A glycine in the short loop between two helices marks the site addressed here on a ribbon-helix-helix domain-containing protein from Azospirillum thermophilum. The binder is a 126-residue nanobody (VHH). All structures and binding outcomes below are computational predictions, not experimental measurements.

Target sequence: MARTSGGKEGPLLVCRNVKVSGRRTSLRMEPYIWESLKEICEREGMTLNEICTQIDQRKGEANLTASIRVFIVSYYRTAIGVRGFSENGPSSILRKAMDDAVPLDD

Starting nanobody: QVQLVESGGGLVQAGDSLRLSCAASGRTSSIFVMAWFRQAPGKEREFVAAIFLLNGRTYYADSVRGRFTISKDNAKNTVNLRMNSLKSEDTAIYYCAADTSGLPNDADDESEYNYWGQGTQVTVSS

Structure prediction before any mutation:
């Protein structure tokens, strides 16, 4: 009989209320996503409502939080493309990304 | 901690120009946005202008757009408000505000700002 530790914490989502295209809604996203969005907004001089509205206007029928996550990935991929990869080994990038990521169901 | 001190207020005539300054001290590297708000007697405090300090992007209330200019002086940790074509309805106490949280919902919402100055009086006589 294996000794069980207490239950695992599931992913924590942080909720913020926003106004998107004039309507109020709530976004629930991981802290790491919020920190990434904060960095982008600081660099671009944008408010949360403003960037969410721009993404919402472009996303079509897709879910807003999913569209924000894809936007963040695209932003950093573009930044990497402008400067190119430095010569990090592939396994060091993979290991760091795995260590930083929250668990996924799949 | 951040401290904000406004200066430059005074009595002027309608049509005149006036320049307000807000000097920031303390942990100024933590400031992301600085703004001006104003409160006329018997009215609620209202947004005037904001500037994001990293890239200089600005936001203005419709009532002051084209007449007021917010700018920053990076060397002095100072934000200025140049007020041209002053009107009697611009009479108010002007407050400097700062946000150190880094991701405001809106630039014009006073609840986004966690540091405030004591205010400087601007009186426009006609």
């Amino acid at each position: 009989m294996a000794r069980t530790s207490g239950g695992k914490e599931g992913p924590l989502l942080v909720c913020r209320n926003v106004k998107v295209s004039g309507r109020r809604t709530s976004l629930r996203m991981e802290p790491y996503i919020w920190e990434s969005l904060k960095e982008i907004c600081e660099r671009e001089g944008m408010t949360l409502n403003e960037i969410c509205t721009q993404i919402d206007q472009r996303k079509g029928e897709a879910n807003l939080t999913a569209s924000i996550r894809v936007f963040i990935v695209s932003y950093y991929r573009t930044a990497i493309g402008v400067r190119g990869f430095s010569e990090n080994g592939p396994s060091s990038i993979l290991r760091k990304a795995m260590d930083d990521a929250v668990p996924l169901d799949d | 901690q951040v401290q904000l001190v406004e200066s430059g207020g005074g009595l002027v005539q309608a049509g005149d120009s006036l320049r307000l300054s807000c000097a920031a001290s303390g942990r100024t590297s933590s400031i992301f946005v600085m703004a001006w708000f104003r409160q006329a007697p018997g009215k609620e405090r209202e947004f005037v202008a904001a500037i994001f300090l990293l890239n200089g992007r600005t936001y203005y209330a419709d009532s002051v757009r084209g007449r007021f200019t917010i700018s920053k002086d990076n060397a002095k940790n100072t934000v200025n408000l140049r007020m041209n074509s002053l009107k009697s309805e611009d009479t108010a106490i002007y407050y400097c505000a700062a946000d150190t949280s880094g991701l405001p919902n809106d630039a014009d919402d006073e609840s986004e700002y966690n540091y405030w100055g004591q205010g400087t009086q601007v009186t426009v006589s006609s």

Residues are numbered sequentially along each chain, without an antibody numbering scheme. On the target, the glycine is G45, and its loop (G45 to T47) joins a helix carrying L37, K38 and C41 to E44 with another carrying L48 to E50. A strand contributes R16 to V18. In the starting model, the nanobody's CDR1 touches the first helix, CDR2 lies around the loop, and CDR3 reaches the strand and both helices. Each mutant is made from, and compared with, the best design so far, called the reference.

## Mutant 1: L54D

The CDR2 mutation L54D is strongly disfavored by the calculation. In the reference, L54 rests against target R43, whereas the mutant cannot be placed reliably on the target. Aspartate might seem a good partner for arginine, but R43 is flanked by E42 and E44. Losing a nonpolar contact while bringing negative charge near these glutamates is a plausible cause.

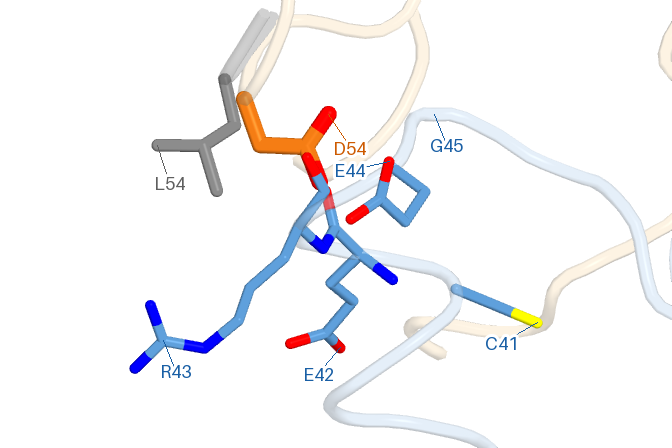
L54D laid onto the reference pose near target C41 to G45, with the old side chain in gray, the new one in orange and target residues in blue. Here and below, any dashes link polar atoms that lie close in one sampled model; only those that persist from model to model count as bonds in the text.

## Mutant 2: L103F

L103F, in CDR3, is neither favored nor disfavored. The leucine lies against target K38, C41 and L48, and its backbone forms a hydrogen bond with target R16. Phenylalanine keeps all of this and adds packing against target R16, W34 and L37. The site appears to have room for a larger hydrophobic group, but the extra contacts bring no predicted gain, and the reference keeps leucine.

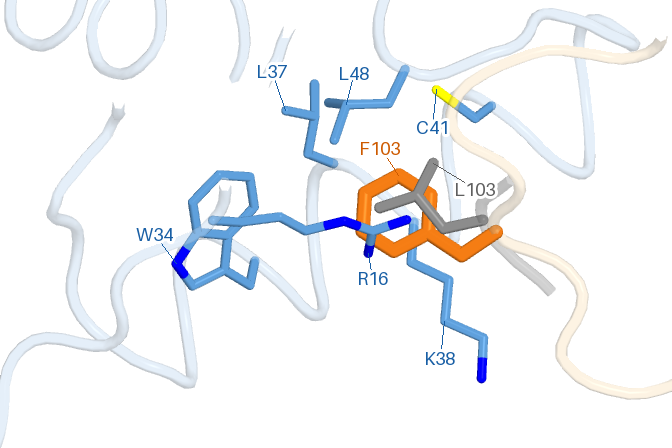
L103F with target R16, W34, L37, K38, C41 and L48.

## Mutant 3: N55Y

The calculation strongly disfavors N55Y in CDR2. N55 forms a hydrogen bond with the backbone of target E44, at the end of the first helix. With tyrosine, no dependable binding arrangement emerges. A short amide suits a close approach to the target backbone, and the much longer aromatic side chain probably cannot reproduce that geometry.

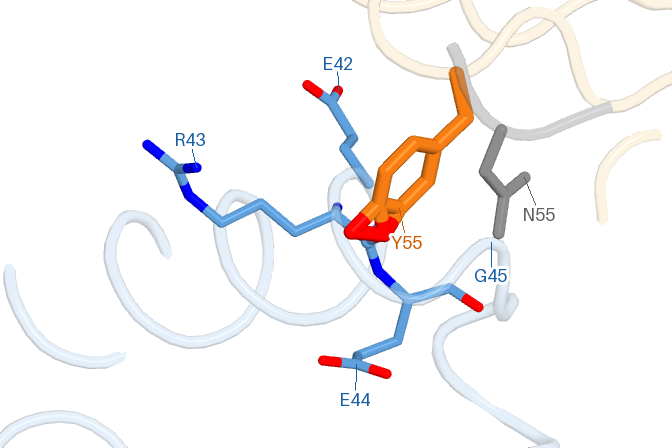
N55Y beside target E42, R43, E44 and G45.

## Mutant 4: Y59L

Y59L, also in CDR2, is favored by the calculation and becomes the reference. The tyrosine hydrogen-bonds to the target G45 backbone and to target E50, against which it also lies. Leucine gives up these bonds and only grazes E50. Elsewhere, nanobody F32 gains contact with target C41, and nanobody L54 with target E42. The smaller residue may let the binder settle more closely against the first helix, outweighing the lost bonds.

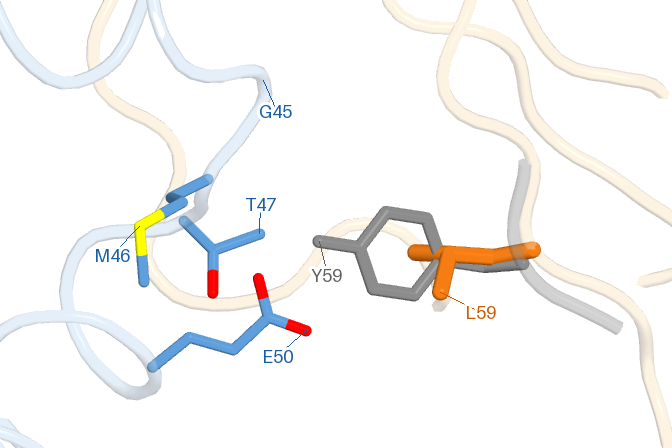
Y59L with target G45, M46, T47 and E50.

## Mutant 5: G102Q and D106Q

Together, the CDR3 mutations G102Q and D106Q leave the calculated outcome essentially unchanged. Position 102 makes only glancing contact with target K38 as either residue. D106 hydrogen-bonds to target N49, whereas Q106 merely brushes target T47 and N49. Nanobody N105 gains a further hydrogen bond to N49, which may offset the loss. Neither mutation is carried forward.

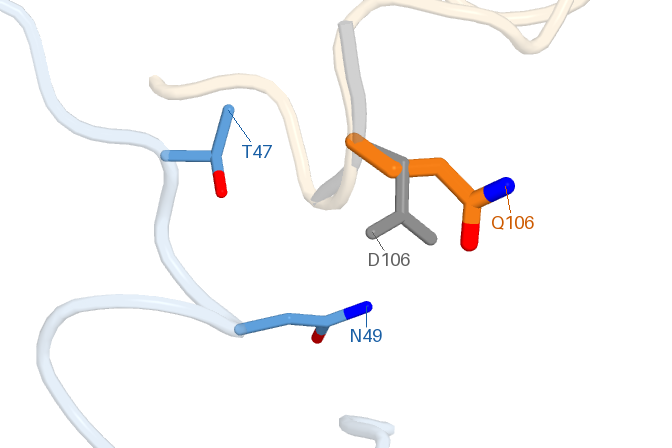
D106Q next to target T47 and N49.

## Mutant 6: D99N

The calculation favors D99N in CDR3, and this mutant becomes the reference. Neither the aspartate nor the asparagine makes a persistent contact with the target. Nanobody L103 gains packing against target L37, while the backbone of nanobody S101 loses its hydrogen bond to target K38. Removing the charge may adjust the CDR3 conformation or ease repulsion from the site's glutamates, but the contacts do not establish a cause.

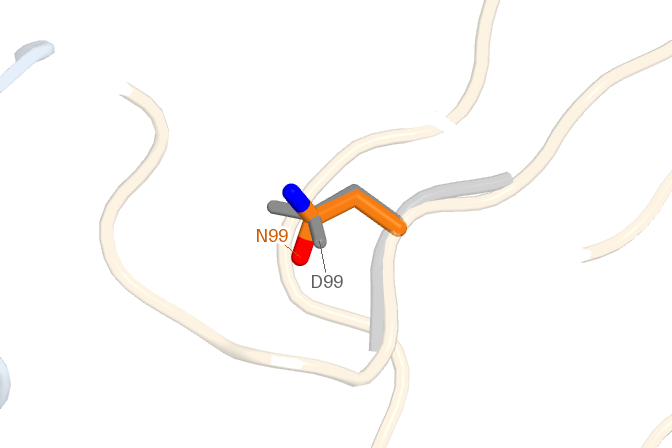
D99N, with no target residue close enough to be drawn.

## Mutant 7: R57H

R57H in CDR2 is heavily disfavored. In the reference, R57 forms a salt bridge with target E50 and a hydrogen bond to the target G45 backbone. The histidine mutant yields no trustworthy model of the complex. Histidine is shorter and mostly uncharged at neutral pH, so it probably cannot link these groups as arginine does.

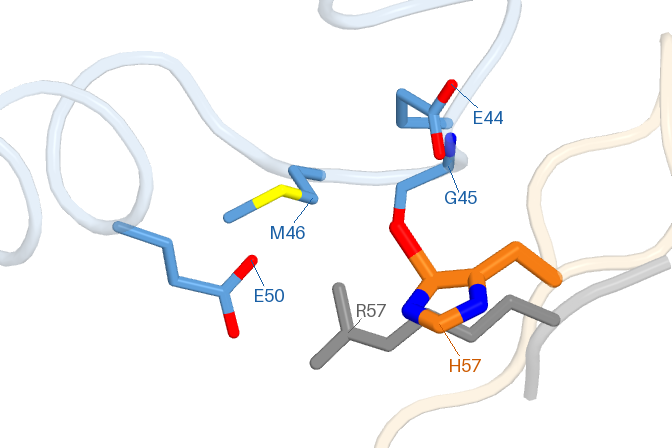
R57H with target E44, G45, M46 and E50.

## Mutant 8: L54D and R57V

Combining L54D and R57V in CDR2 gives a mutant that the calculation strongly disfavors. The reference has L54 against target E42 and R43, and R57 bonded to target G45 and E50. The mutant's position on the target is uncertain. Both mutations make CDR2 more negative opposite an acidic surface, and valine can form no salt bridge. Because L54D alone was already very costly in the starting design, the share due to R57V is unknown.

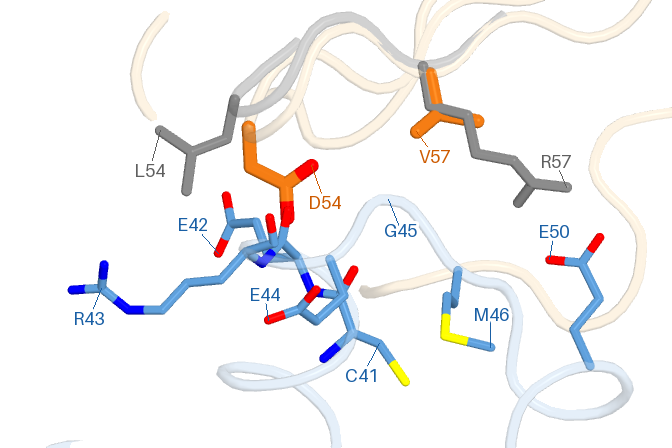
L54D and R57V laid onto the reference pose, with target C41 to M46 and E50.

## Mutant 9: N105F

N105F, in CDR3, is disfavored by a wide margin. The N105 side chain hydrogen-bonds to target R16 and to the backbone of target N17, while its main chain bonds to target T47 and N49. It thus links the strand to the start of the second helix. With phenylalanine, the model finds no convincing placement. The ring cannot replace the amide's hydrogen bonds and may also crowd this polar site.

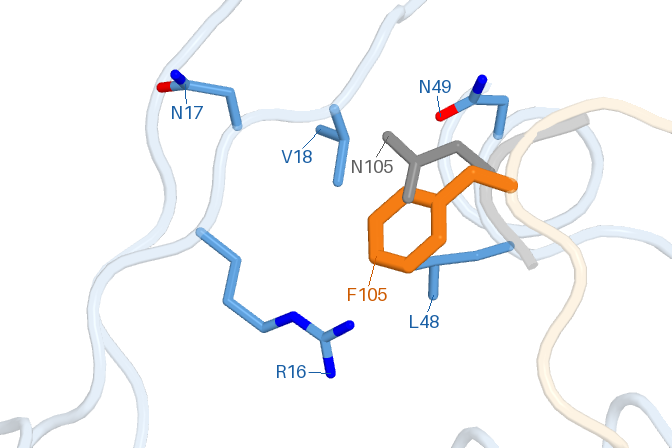
N105F among target R16, N17, V18, L48 and N49.

## Mutant 10: N105G

For N105G, at the same position, the calculation is strongly unfavorable. Glycine preserves the main-chain bonds to target T47 and N49 but loses the side-chain bonds to target R16 and N17. Nanobody L103 also loses contact with target L37, and a new salt bridge between nanobody D106 and target K19 does not compensate. Since glycine adds no bulk, crowding cannot explain both results at position 105. The missing amide is the likelier common cause.

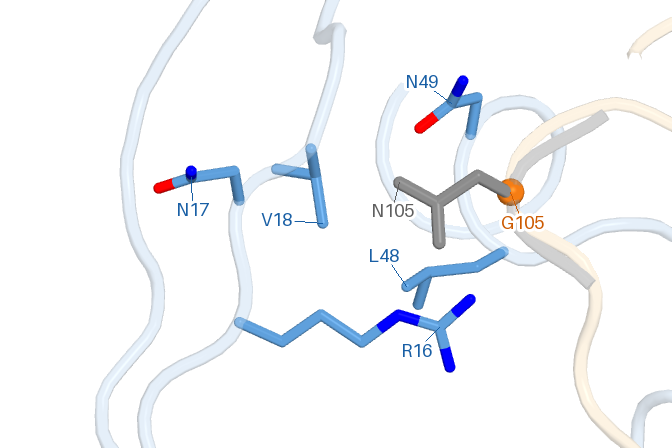
N105G among target R16, N17, V18, L48 and N49.

## Mutant 11: P104R

The CDR3 mutation P104R is sharply disfavored by the calculation. P104 forms a hydrogen bond with target L48, backbone to backbone, and the arginine mutant has no well-defined bound position. Arginine could in principle make the same bond. The loss therefore suggests that proline's ring holds the loop in the required shape, although a positive charge near target R16 may add to the cost.

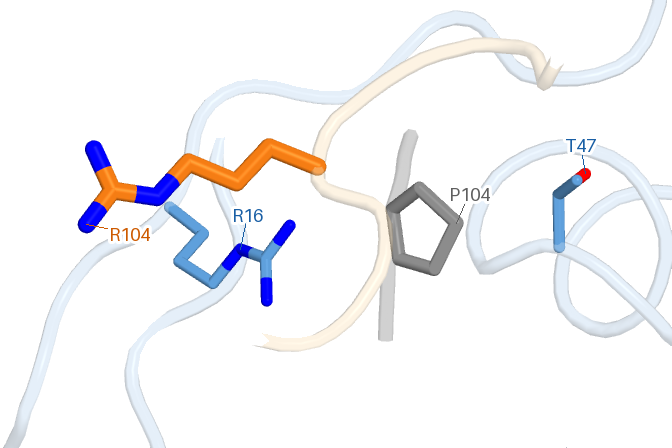
P104R laid onto the reference pose, with target R16 and T47.

## Mutant 12: I31Y and L53G

I31Y in CDR1 and L53G in CDR2 are jointly favored, and both enter the reference. I31 has only marginal contact with target E42, and Y31 has no lasting target contact. Position 53 has none before or after. The contacts do not explain the gain. An effect on loop shape is possible, since both positions adjoin interface residues of the nanobody, but neither mutation can be credited separately.

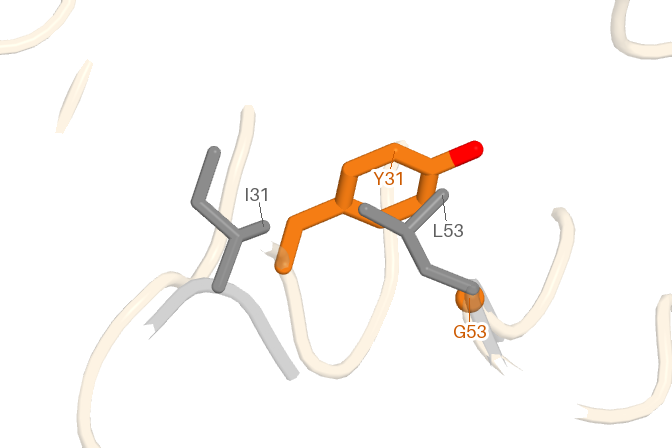
I31Y and L53G, with no target residue close enough to be drawn.

## Mutant 13: F52T

The calculation weighs heavily against F52T in CDR2. F52 covers target G45, M46 and T47, and with threonine the complex is no longer predicted with confidence. Because G45 has no side chain, the target loop offers exposed backbone on which a flat ring can lie. Threonine is probably too small and polar to cover that surface.

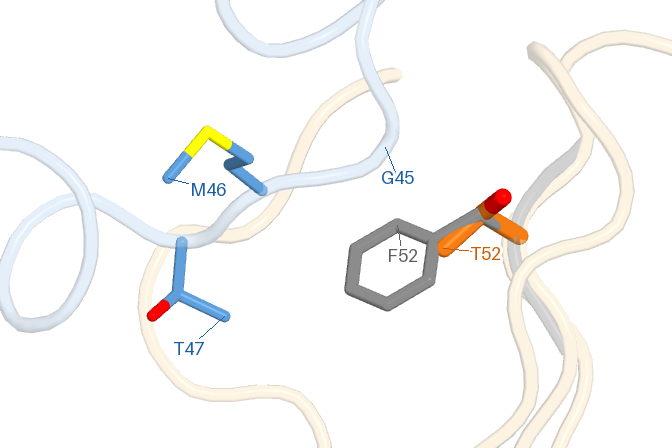
F52T laid onto the reference pose, with target G45, M46 and T47.

## Mutant 14: F32H and N105D

F32H in CDR1, paired with N105D in CDR3, is strongly disfavored. In the reference, F32 lies against target C41 and E42, and N105 bonds to target R16, N17, T47 and N49. No reliable arrangement is found for the mutant. Histidine makes the first contact more polar, while aspartate keeps asparagine's shape but lacks its side-chain hydrogen-bond donor. Either change, or both, could be responsible.

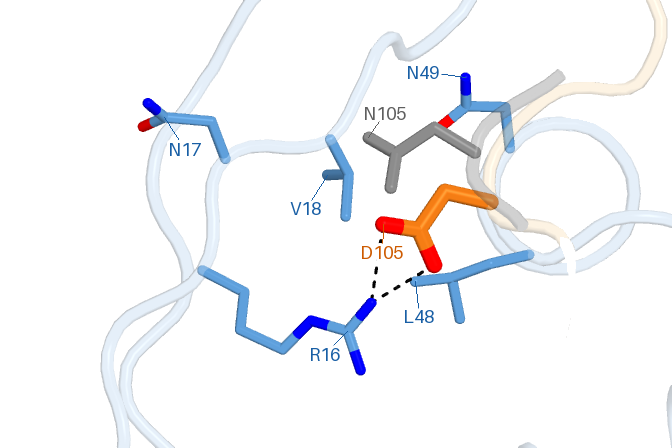
N105D among target R16, N17, V18, L48 and N49.

## Mutant 15: F52L

F52L in CDR2 is disfavored by the calculation, though less severely than F52T. Leucine keeps contact with target G45 but loses target M46 and T47. Nearby, nanobody L54 gains a main-chain hydrogen bond with the target E42 backbone, N55 comes against target E44, and R57 against target G45, without making up the difference. The order of phenylalanine, leucine and threonine suggests that broad nonpolar coverage of the loop matters.

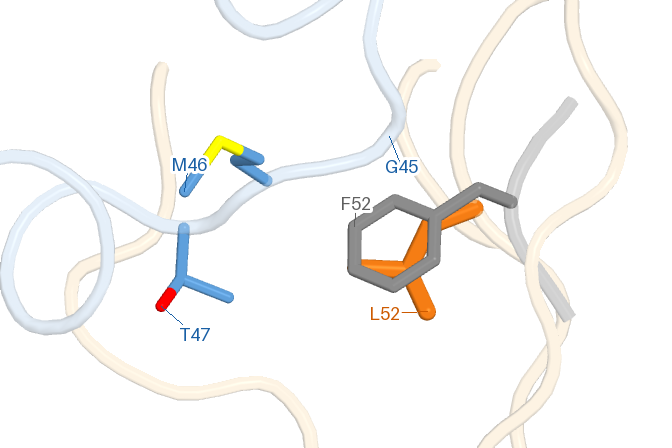
F52L with target G45, M46 and T47.

## Mutant 16: L103D

L103D in CDR3 proves strongly disfavored in the calculation. In the current reference, L103 nestles among target L37, K38, C41, T47 and L48, with its backbone bonded to target R16. Aspartate forms a salt bridge with R16 but loses that backbone bond and retains packing only against K38. Given that phenylalanine was tolerated, the position appears to need hydrophobic bulk, for which an ion pair is a poor substitute.

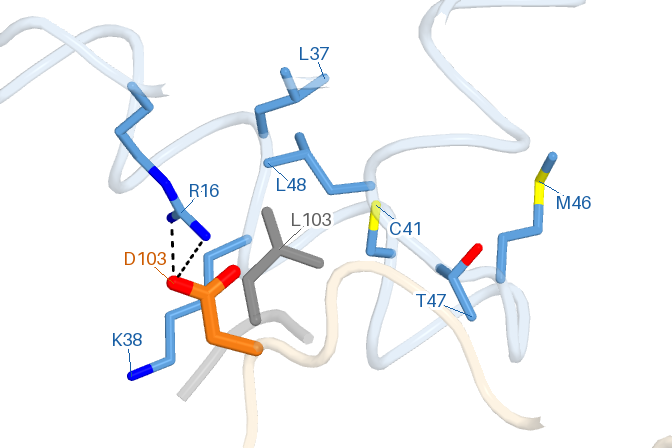
L103D with target R16, L37, K38, C41, M46, T47 and L48.

## Mutant 17: P104D

The calculation strongly disfavors P104D in CDR3. Proline supplies the main-chain bond to target L48, whereas the aspartate mutant cannot be positioned with any certainty. Side chains of opposite charge give the same outcome here, which points more to the loss of proline's backbone constraint than to electrostatics.

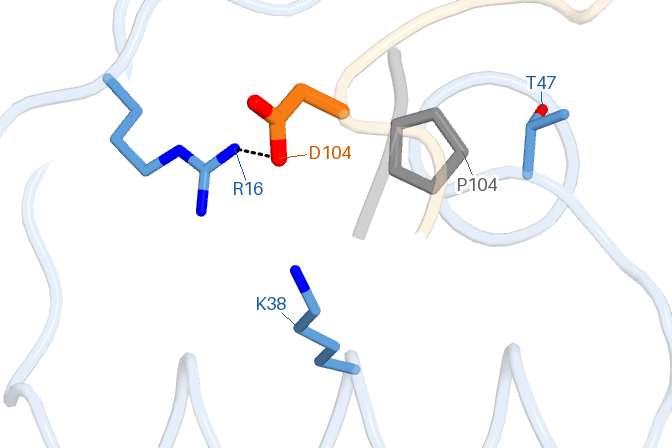
P104D with target R16, K38 and T47.

## Final design and site preferences

The best design is mutant 12, which carries I31Y, L53G, Y59L and D99N. The calculation strongly favors it over the starting nanobody, although its predicted interface is only moderately confident. In this model, the bond from the nanobody S101 backbone to target K38 is present again.

Final nanobody: QVQLVESGGGLVQAGDSLRLSCAASGRTSSYFVMAWFRQAPGKEREFVAAIFGLNGRTLYADSVRGRFTISKDNAKNTVNLRMNSLKSEDTAIYYCAANTSGLPNDADDESEYNYWGQGTQVTVSS

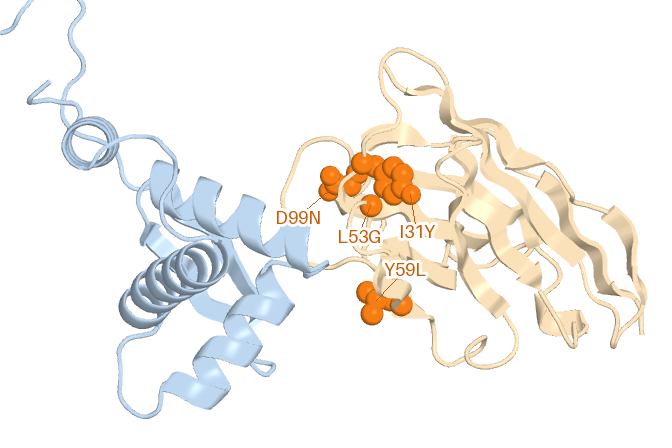
The final complex, with the target in pale blue, the nanobody in pale orange and the side chains that differ from the start as orange spheres.

The predictions favor keeping the central contacts and seeking gains around them, since none of the retained mutations makes a substantial target contact of its own. In CDR3, they favor leucine or phenylalanine at 103 for the hydrophobic patch around target L37, C41 and L48, proline at 104, and asparagine at 105 to bond with the target strand. In CDR2, they favor phenylalanine at 52 over the target's glycine loop, leucine at 54 against the first helix, asparagine at 55 for the target E44 backbone, and arginine at 57 for target E50. Nanobody F32 also contacts target C41 and E42, but its importance is not tested separately.

The predictions argue against negative charge at nanobody positions 54 and 103, even with a target arginine nearby. They also argue against smaller side chains at 52, histidine at 57, bulky aromatics at 55 or 105, removal of the amide at 105, and replacement of the proline at 104.